Mutating a nanobody against an antibiotic biosynthesis monooxygenase

The target is an antibiotic biosynthesis monooxygenase from Alphaproteobacteria.

Target sequence: MPPKPPYYAVIFPNRRTTEDNEGYAAMAAAMVELAQQQPGYLGMDSVRDPESREGITVSYWQDEESILAWKQVSEHRLAQKMGREKWYESYTAHVARVDRSYGFGNNEDA

Starting nanobody, numbered sequentially along the chain: DVQLVESGGGLVQPGGSLRLSCAASGDILLILPMGWYRQAPGKQRELVATIVDEGAIKYADSVKGRFTISRDNAKNTVYLQMNSLRPEDTAVYYCNARALTLSYEIQDYWGQGTLVTVSS

In silico complex, binder last:
Amino acid sequence: MPPKPPYYAVIFPNRRTTEDNEGYAAMAAAMVELAQQQPGYLGMDSVRDPESREGITVSYWQDEESILAWKQVSEHRLAQKMGREKWYESYTAHVARVDRSYGFGNNEDA
Amino acid sequence: DVQLVESGGGLVQPGGSLRLSCAASGDILLILPMGWYRQAPGKQRELVATIVDEGAIKYADSVKGRFTISRDNAKNTVYLQMNSLRPEDTAVYYCNARALTLSYEIQDYWGQGTLVTVSS
């Protein structure tokens, strides 16, 4: 399932506010659909702890150009909704190159 | 509740040009892909072009190099510039948009279509 290295990861740790959980969930689903259609998109993993409201989304991309293009698309779309301040108490974004990857625990190897 | 309204269809000679427009309105939170499909008499509806943004555009092979899709997000409007038109481009052109509504549903919406006729 993981792409073959090298590839890039955008690591987005964040903490949610308590506001508009339903709207956030809907917008997040829409943003996943948009990301899946972007050139160079390779996949995504996301989790959130409901008690602490801390979450981490990691998206995977073929190259840095694809990340830049996606950032421009996502920032334009989110800016129209003012969602950053409404939905997040804090966040950071890290861009990393993945040089090696390993896997375990699924049947896709057959 | 989302409505798509197409305009710009009509009669044009072979080699001519037309520009289609499709404006989306209603209870829209976010519009995802927009696009154009066409259906000629006796044929299945087929994709012409879709656009998410300038870096994520898809064209049918039959229109590449002749048609250009573009989008104005501020107006929720998609355009199709059709150049070098041929008789086989004659069809009803339908606008499509996938949209997230204020009721937090993501659905596909279709316009009623606009007729393009390419003939002498």
């Amino acid at each position: 399932m993981p792409p073959k290295p090298p590839y890039y990861a955008v690591i987005f740790p964040n903490r949610r506010t308590t506001e508009d959980n339903e709207g956030y969930a809907a917008m997040a689903a829409a943003m996943v659909e948009l990301a899946q259609q972007q050139p160079g998109y390779l996949g995504m993993d996301s989790v959130r702890d409901p008690e602490s409201r801390e979450g981490i989304t990691v998206s995977y991309w073929q190259d840095e150009e694809s990340i830049l293009a996606w950032k421009q698309v996502s920032e334009h779309r989110l800016a129209q909704k003012m969602g950053r301040e409404k939905w997040y108490e804090s966040y950071t974004a890290h861009v990393a190159r993945v040089d090696r990857s390993y896997g375990f625990g699924n049947n896709e190897d057959a | 509740d989302v409505q798509l309204v197409e305009s710009g269809g009509g009669l044009v000679q072979p080699g001519g040009s037309l520009r289609l427009s499709c404006a989306a309105s209603g209870d829209i939170l976010l519009i995802l892909p927009m696009g154009w499909y066409r259906q000629a008499p006796g044929k299945q509806r087929e994709l012409v072009a879709t656009i998410v943004d300038e870096g994520a555009i898809k064209y049918a092979d039959s229109v590449k190099g002749r048609f250009t899709i573009s989008r104005d997000n501020a107006k929720n409007t998609v355009y199709l510039q059709m150049n070098s038109l041929r008789p086989e481009d004659t069809a009803v052109y339908y606008c499509n948009a996938r949209a997230l509504t204020l009721s937090y549903e993501i659905q596909d919406y279709w316009g009623q279509g606009t007729l393009v006729t390419v003939s002498s």

Every structure and binding outcome described here is a computed prediction, with no experimental measurement behind it.

The first mutant changes the nanobody's Leu32 to Val, in CDR1, and ranks worse than the starting design. Leucine rests against Ala30, Glu33 and Leu34 on a target helix, whereas the valine mutant cannot be placed reliably. Valine is a carbon shorter and may not fill this largely nonpolar patch.

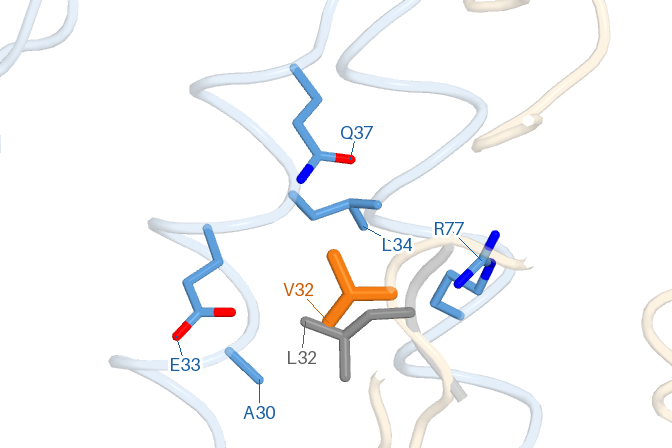
Leu32 to Val near target Ala30, Glu33, Leu34 and Gln37, with the old side chain gray, the new one orange and target residues blue. In every panel, a dashed line is a polar contact in that particular model; the description keeps to bonds found in a majority of the models.

Mutating Asp53 to Asn in CDR2 improves the modelled interface. Both residues hydrogen-bond to the target's Gln38 and lie against its Val73, so the contacts do not explain the gain. Possibly a neutral amide is easier than a charge to bury beside valine. This mutant becomes the parent sequence, the best design so far, on which further mutations are made.

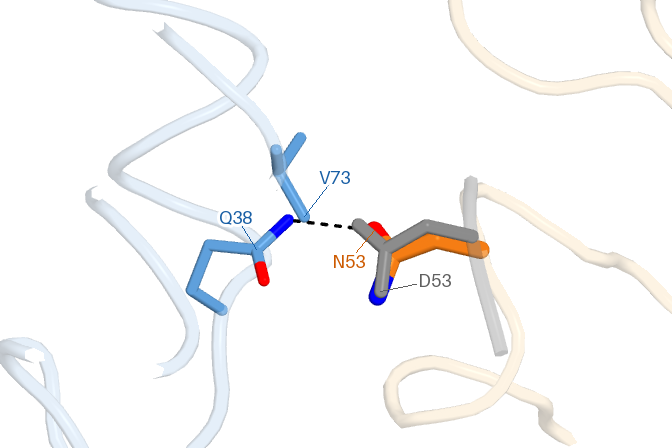
Asp53 to Asn, with target Gln38 and Val73.

Combining Val52 to Ile and Asn53 to Ser in CDR2 with Leu102 to Arg in CDR3 leaves the ranking about level. Ile52 keeps valine's contact with target Gln37 and reaches Leu34, but the backbone hydrogen bond to Arg77 goes. The smaller Ser53 loses target Gln38 and only grazes Val73, while position 102 makes no lasting contact either way. Elsewhere, the nanobody's Leu30, Ile31 and Arg71 leave target Arg77, with Leu30 and Arg71 engaging Glu75 instead. Gains and losses may cancel, and the parent sequence stays.

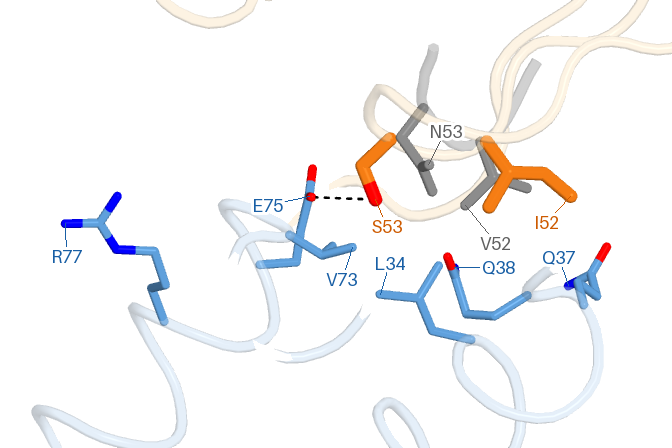
Val52 to Ile and Asn53 to Ser, with target Leu34, Gln37, Gln38, Val73, Glu75 and Arg77.

A mutant carrying Val52 to Ile, plus Arg98 to Gly and Tyr104 to Trp in CDR3, underperforms badly in silico. No dependable binding arrangement emerges. Glycine cannot make arginine's salt bridge to target Glu33, and tryptophan lacks tyrosine's hydroxyl and adds bulk beside the helix. Ile52 appeared in the previous mutant without a net loss, which points toward CDR3, although no single mutation can be blamed.

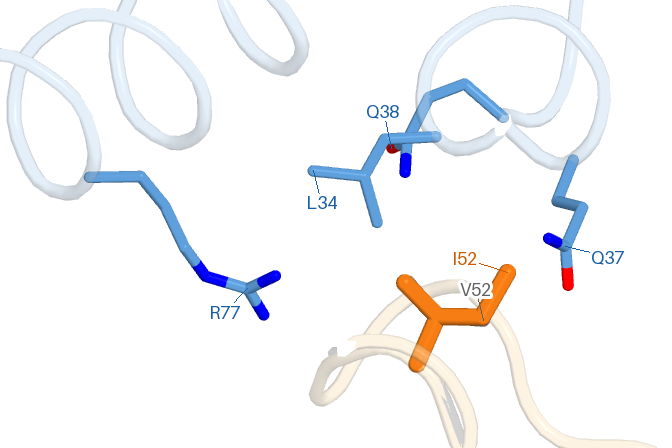
Val52 to Ile overlaid on the parent's pose, with target Leu34, Gln37, Gln38 and Arg77.

Changing Leu100 to Ile in CDR3 is predicted to be harmful. Leucine packs against the target's Ala26 and Met27, and with isoleucine the mutant's placement becomes uncertain. The two are equal in size, so moving the branch closer to the backbone probably spoils the fit.

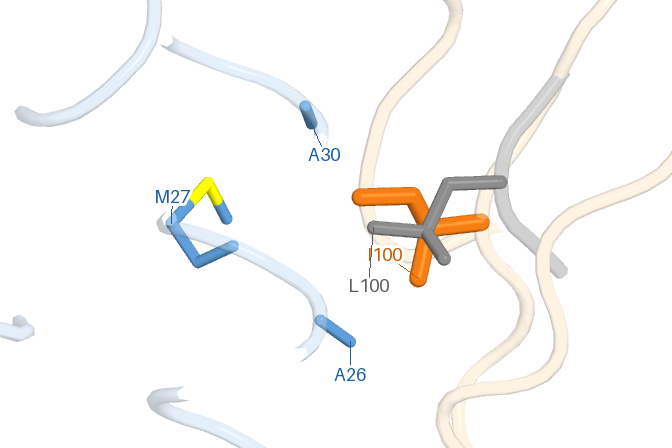
Leu100 to Ile, with target Ala26, Met27 and Ala30.

With Leu100 to Met, the design ranks worse than the parent sequence. Methionine still meets target Ala26 but loses Met27. The nanobody's Leu30 picks up Met27 and its Arg98 lies closer against Glu33, while its Ile106 loses target Ala29. A flexible, unbranched chain may fill this spot less snugly than leucine.

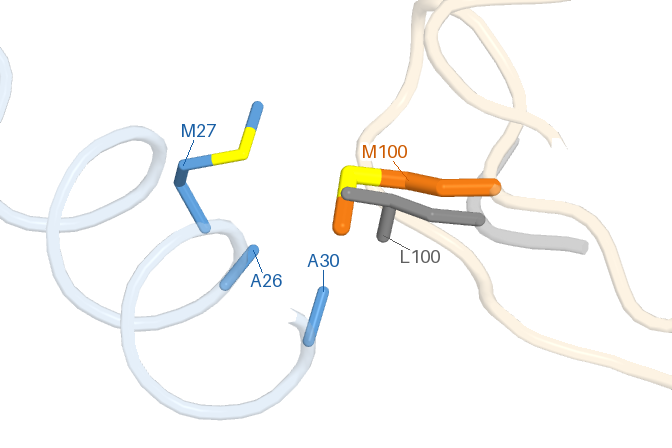
Leu100 to Met, with target Ala26, Met27 and Ala30.

The modelled interface deteriorates sharply when Tyr104 is mutated to Ser. Tyrosine hydrogen-bonds to target Asp20 and covers Glu22, Gly23 and Ala26, where small side chains leave the helix surface accessible. The serine mutant has no convincing pose, perhaps because it retains a hydroxyl but little of the reach.

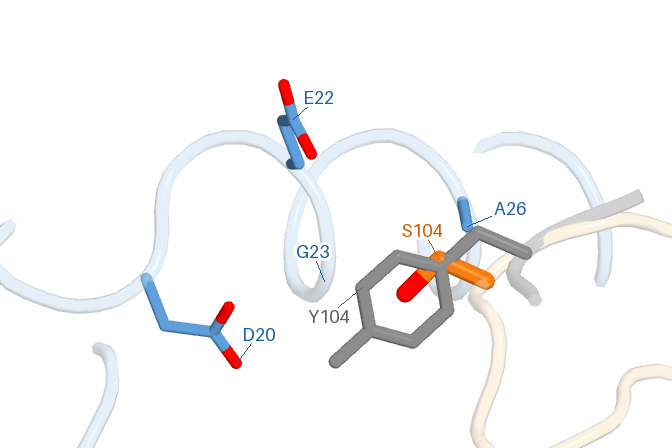
Tyr104 to Ser, with target Asp20, Glu22, Gly23 and Ala26.

Leu29 to Tyr, in CDR1, is predicted to be harmless but brings no clear gain. Like leucine, tyrosine touches target Met27, and it adds packing and a backbone hydrogen bond with Lys81. Meanwhile the nanobody's Leu30 loses target Arg77. There seems to be room for a ring here, but the mutation is not kept.

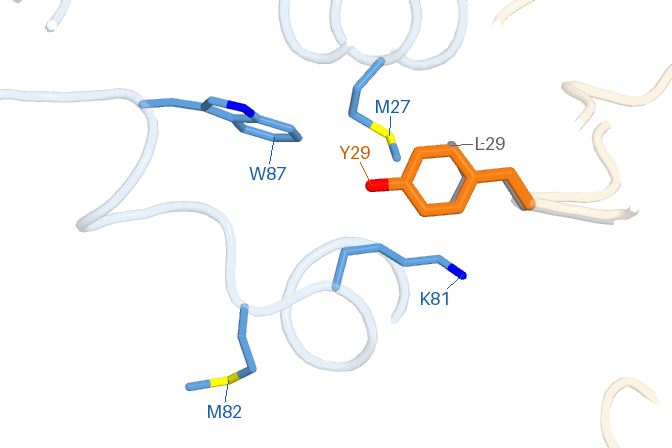
Leu29 to Tyr, with target Met27, Lys81, Met82 and Trp87.

The Arg98 to His mutant underperforms in silico. The parent's salt bridge to target Glu33 gives way to a complex that cannot be modelled with confidence. Histidine is shorter and mostly uncharged at neutral pH, so it is probably a poor partner for this glutamate.

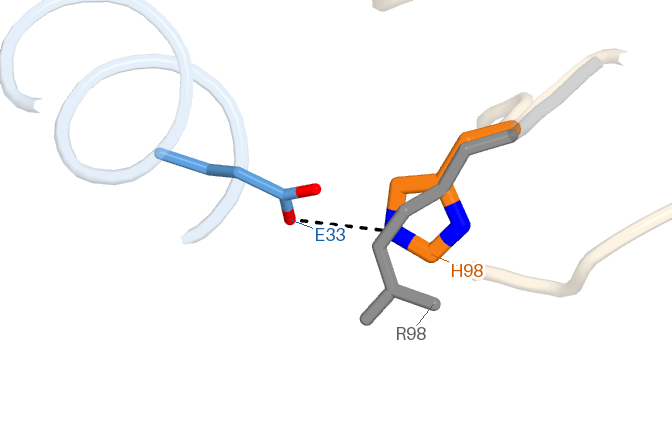
Arg98 to His, with target Glu33.

Mutating Leu32 to Ile gives a design that outperforms the parent sequence in silico. Isoleucine touches the same target residues, Ala30, Glu33 and Leu34. The nanobody's Leu100 gains target Ala30, while its Leu29 loses Met27. Valine branches at the same point yet ranked worse, suggesting that the benefit needs isoleucine's length along with its shape. Ile32 joins Asn53 in the parent sequence.

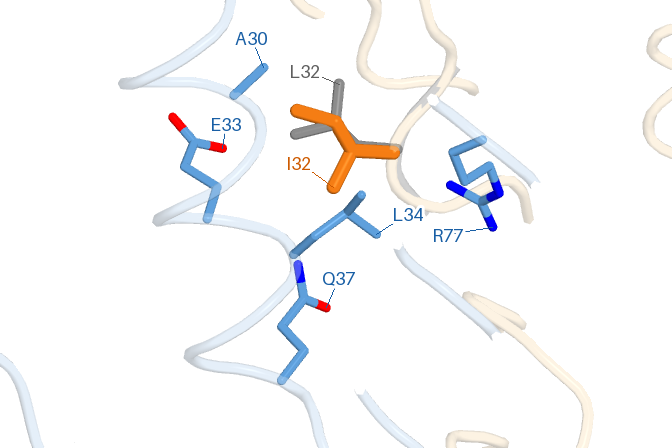
Leu32 to Ile, with target Ala30, Glu33, Leu34, Gln37 and Arg77.

The next mutant combines Pro33 to Asn in CDR1, Gly55 to Ile in CDR2 and Tyr104 to Asn in CDR3, and it ranks far better. Proline only skims target Gln37, whereas asparagine's amide hydrogen-bonds to it. Isoleucine turns glycine's faint contact with target Pro39 into nonpolar packing. Asn104 keeps target Ala26 but gives up Asp20, Glu22 and Gly23, so tyrosine's wider contacts are dispensable in this setting.

The surroundings shift too. The nanobody's Leu29 and Leu30 both meet target Met27, Leu30 trades Arg77 for Glu75, and the backbone hydrogen bonds from Ile31 and Val52 to target Arg77 disappear. The gain cannot be assigned to any one mutation, and all three enter the parent sequence.

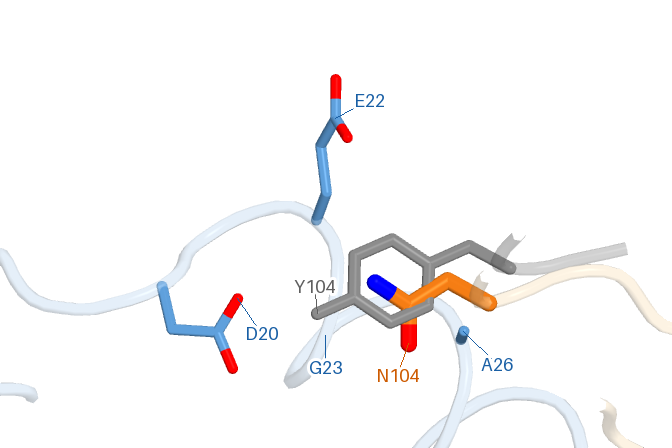
Tyr104 to Asn, with target Asp20, Glu22, Gly23 and Ala26.

Ile32 to Gly is predicted to be very harmful. It removes the side chain that covers target Ala30, Glu33 and Leu34, and no trustworthy pose remains. As with valine, too little nonpolar bulk is a likely cause, and glycine may also loosen the loop.

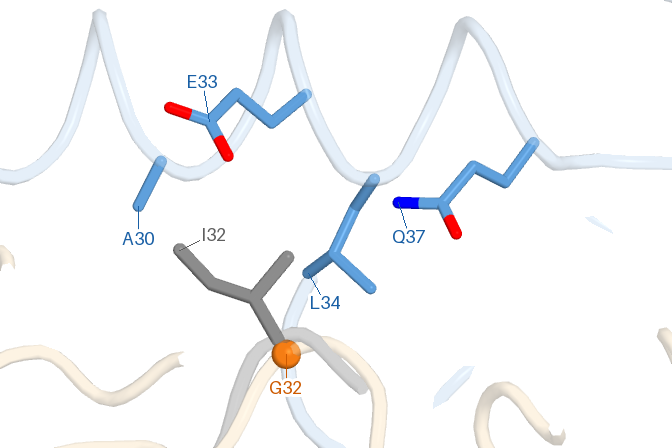
Ile32 to Gly overlaid on the parent's pose, with target Ala30, Glu33, Leu34 and Gln37.

When the nanobody's Leu30 is changed to Arg in CDR1, the design ranks far worse. Leucine sits against target Met27 and Glu75, but the arginine mutant finds no well-defined position. A nearby glutamate might seem to invite a positive charge, yet burying a long, charged side chain beside methionine probably costs too much.

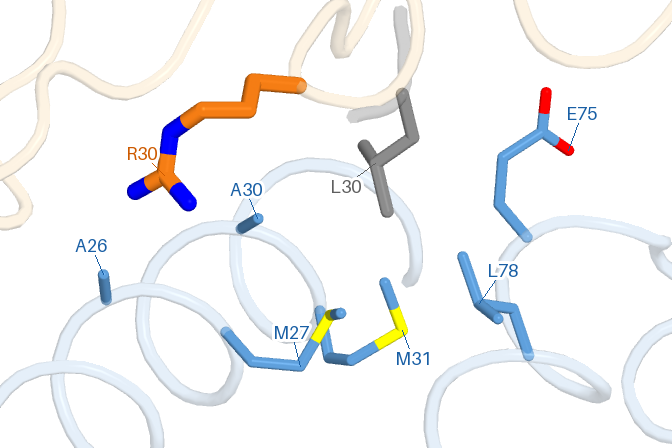
Leu30 to Arg overlaid on the parent's pose, with target Ala26, Met27, Ala30, Met31, Glu75 and Leu78.

Made on the current parent sequence, Leu100 to Ile underperforms by a wide margin in silico. Leucine now spans target Ala26, Met27 and Ala30, and isoleucine again leaves the pose unresolved. The swap that helped at nanobody position 32 hurts here, so each site appears to prefer its own branching pattern.

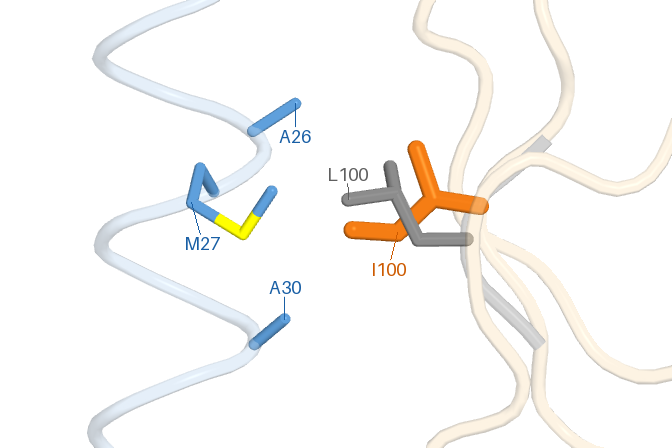
Leu100 to Ile, with target Ala26, Met27 and Ala30.

With Asn104 to Thr, the modelled interface deteriorates markedly. Both residues touch target Ala26, so the local contact does not account for the drop. Farther away, the nanobody's Leu29 and Leu30 lose target Met27, Leu30 moves from Glu75 back to Arg77, and framework Arg71 comes near that same positive residue. Threonine may alter how CDR3 sits and thereby shift the whole nanobody.

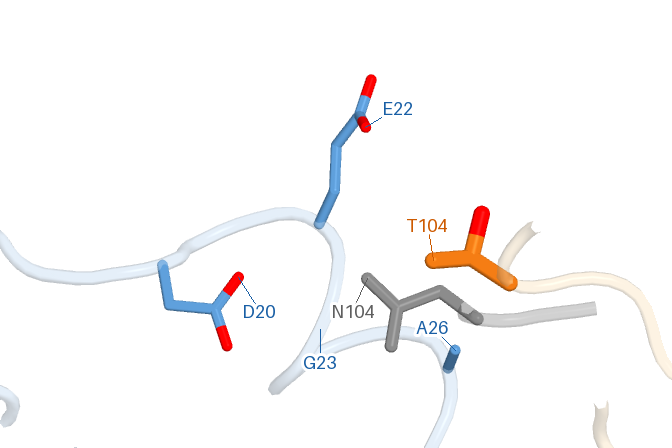
Asn104 to Thr, with target Asp20, Glu22, Gly23 and Ala26.

Leu100 to Met ranks far below the current parent sequence. Methionine holds target Ala26 and Met27 but misses Ala30, and the nanobody's Leu29 loses Met27. In both backgrounds methionine covers less of the helix, which supports a preference for leucine's shape.

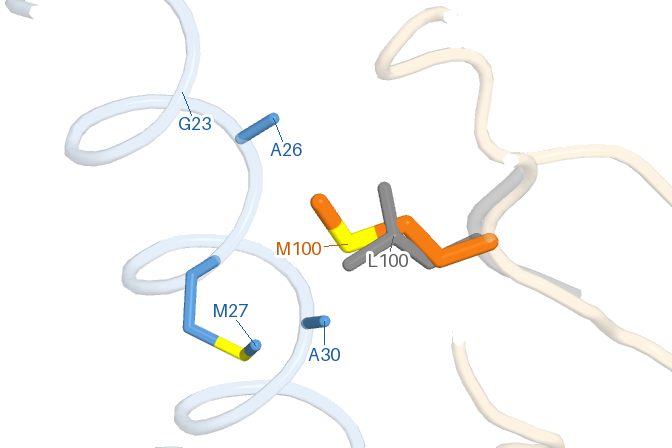
Leu100 to Met, with target Gly23, Ala26, Met27 and Ala30.

Mutating Arg98 to Tyr is predicted to do severe harm. Arginine both lies against target Glu33 and pairs with its charge, while the tyrosine mutant yields no reliable complex. Together with the histidine result, this suggests that a polar ring cannot stand in for a long, positive side chain.

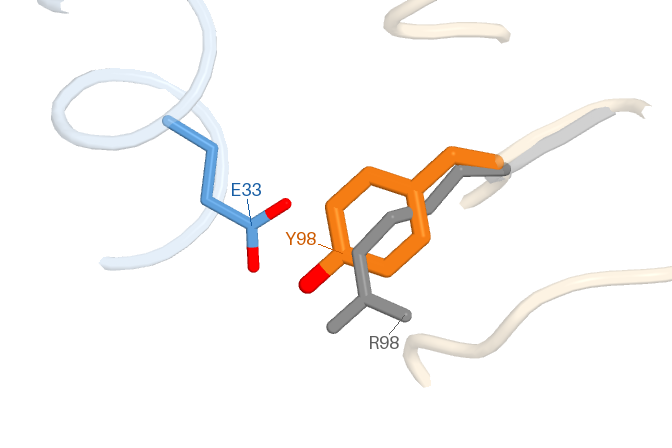
Arg98 to Tyr overlaid on the parent's pose, with target Glu33.

The best design overall carries Leu32 to Ile, Pro33 to Asn, Asp53 to Asn, Gly55 to Ile and Tyr104 to Asn. It ranks far better than the starting nanobody, and its interface is predicted with confidence.

Final nanobody: DVQLVESGGGLVQPGGSLRLSCAASGDILLIINMGWYRQAPGKQRELVATIVNEIAIKYADSVKGRFTISRDNAKNTVYLQMNSLRPEDTAVYYCNARALTLSNEIQDYWGQGTLVTVSS

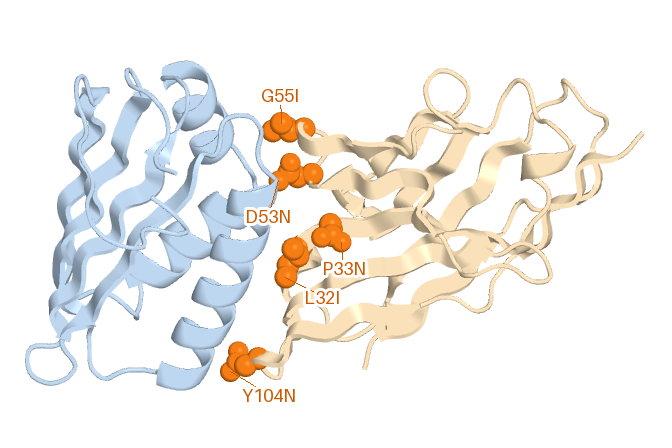
The final complex, with the target pale blue, the nanobody pale orange and side chains that differ from the start as orange spheres.

Against this target, the predictions favor closely fitted nonpolar side chains along the helix running from Ala26 to Leu34. The nanobody's Ile32 covers target Ala30, Glu33 and Leu34, and its Leu100 covers Ala26, Met27 and Ala30. Nanobody Leu29 and Leu30 share target Met27, and Ile106 rests on Ala29 and Ala30. Toward the neighbouring loops, nanobody Val52, Asn53 and Ile55 meet target Gln37, Val73 and Pro39, respectively.

Around this core, the favored design pairs nanobody Arg98 with target Glu33, Arg71 with Glu75, and Asn33 with Gln37. Asparagine is preferred over aspartate at nanobody position 53 and over threonine at 104, though the separate contributions of Asn33 and Ile55 remain untested. The predictions argue against shrinking nanobody position 32, putting arginine at 30, removing the charge at 98, placing serine or threonine at 104, or replacing Leu100 even with a close relative.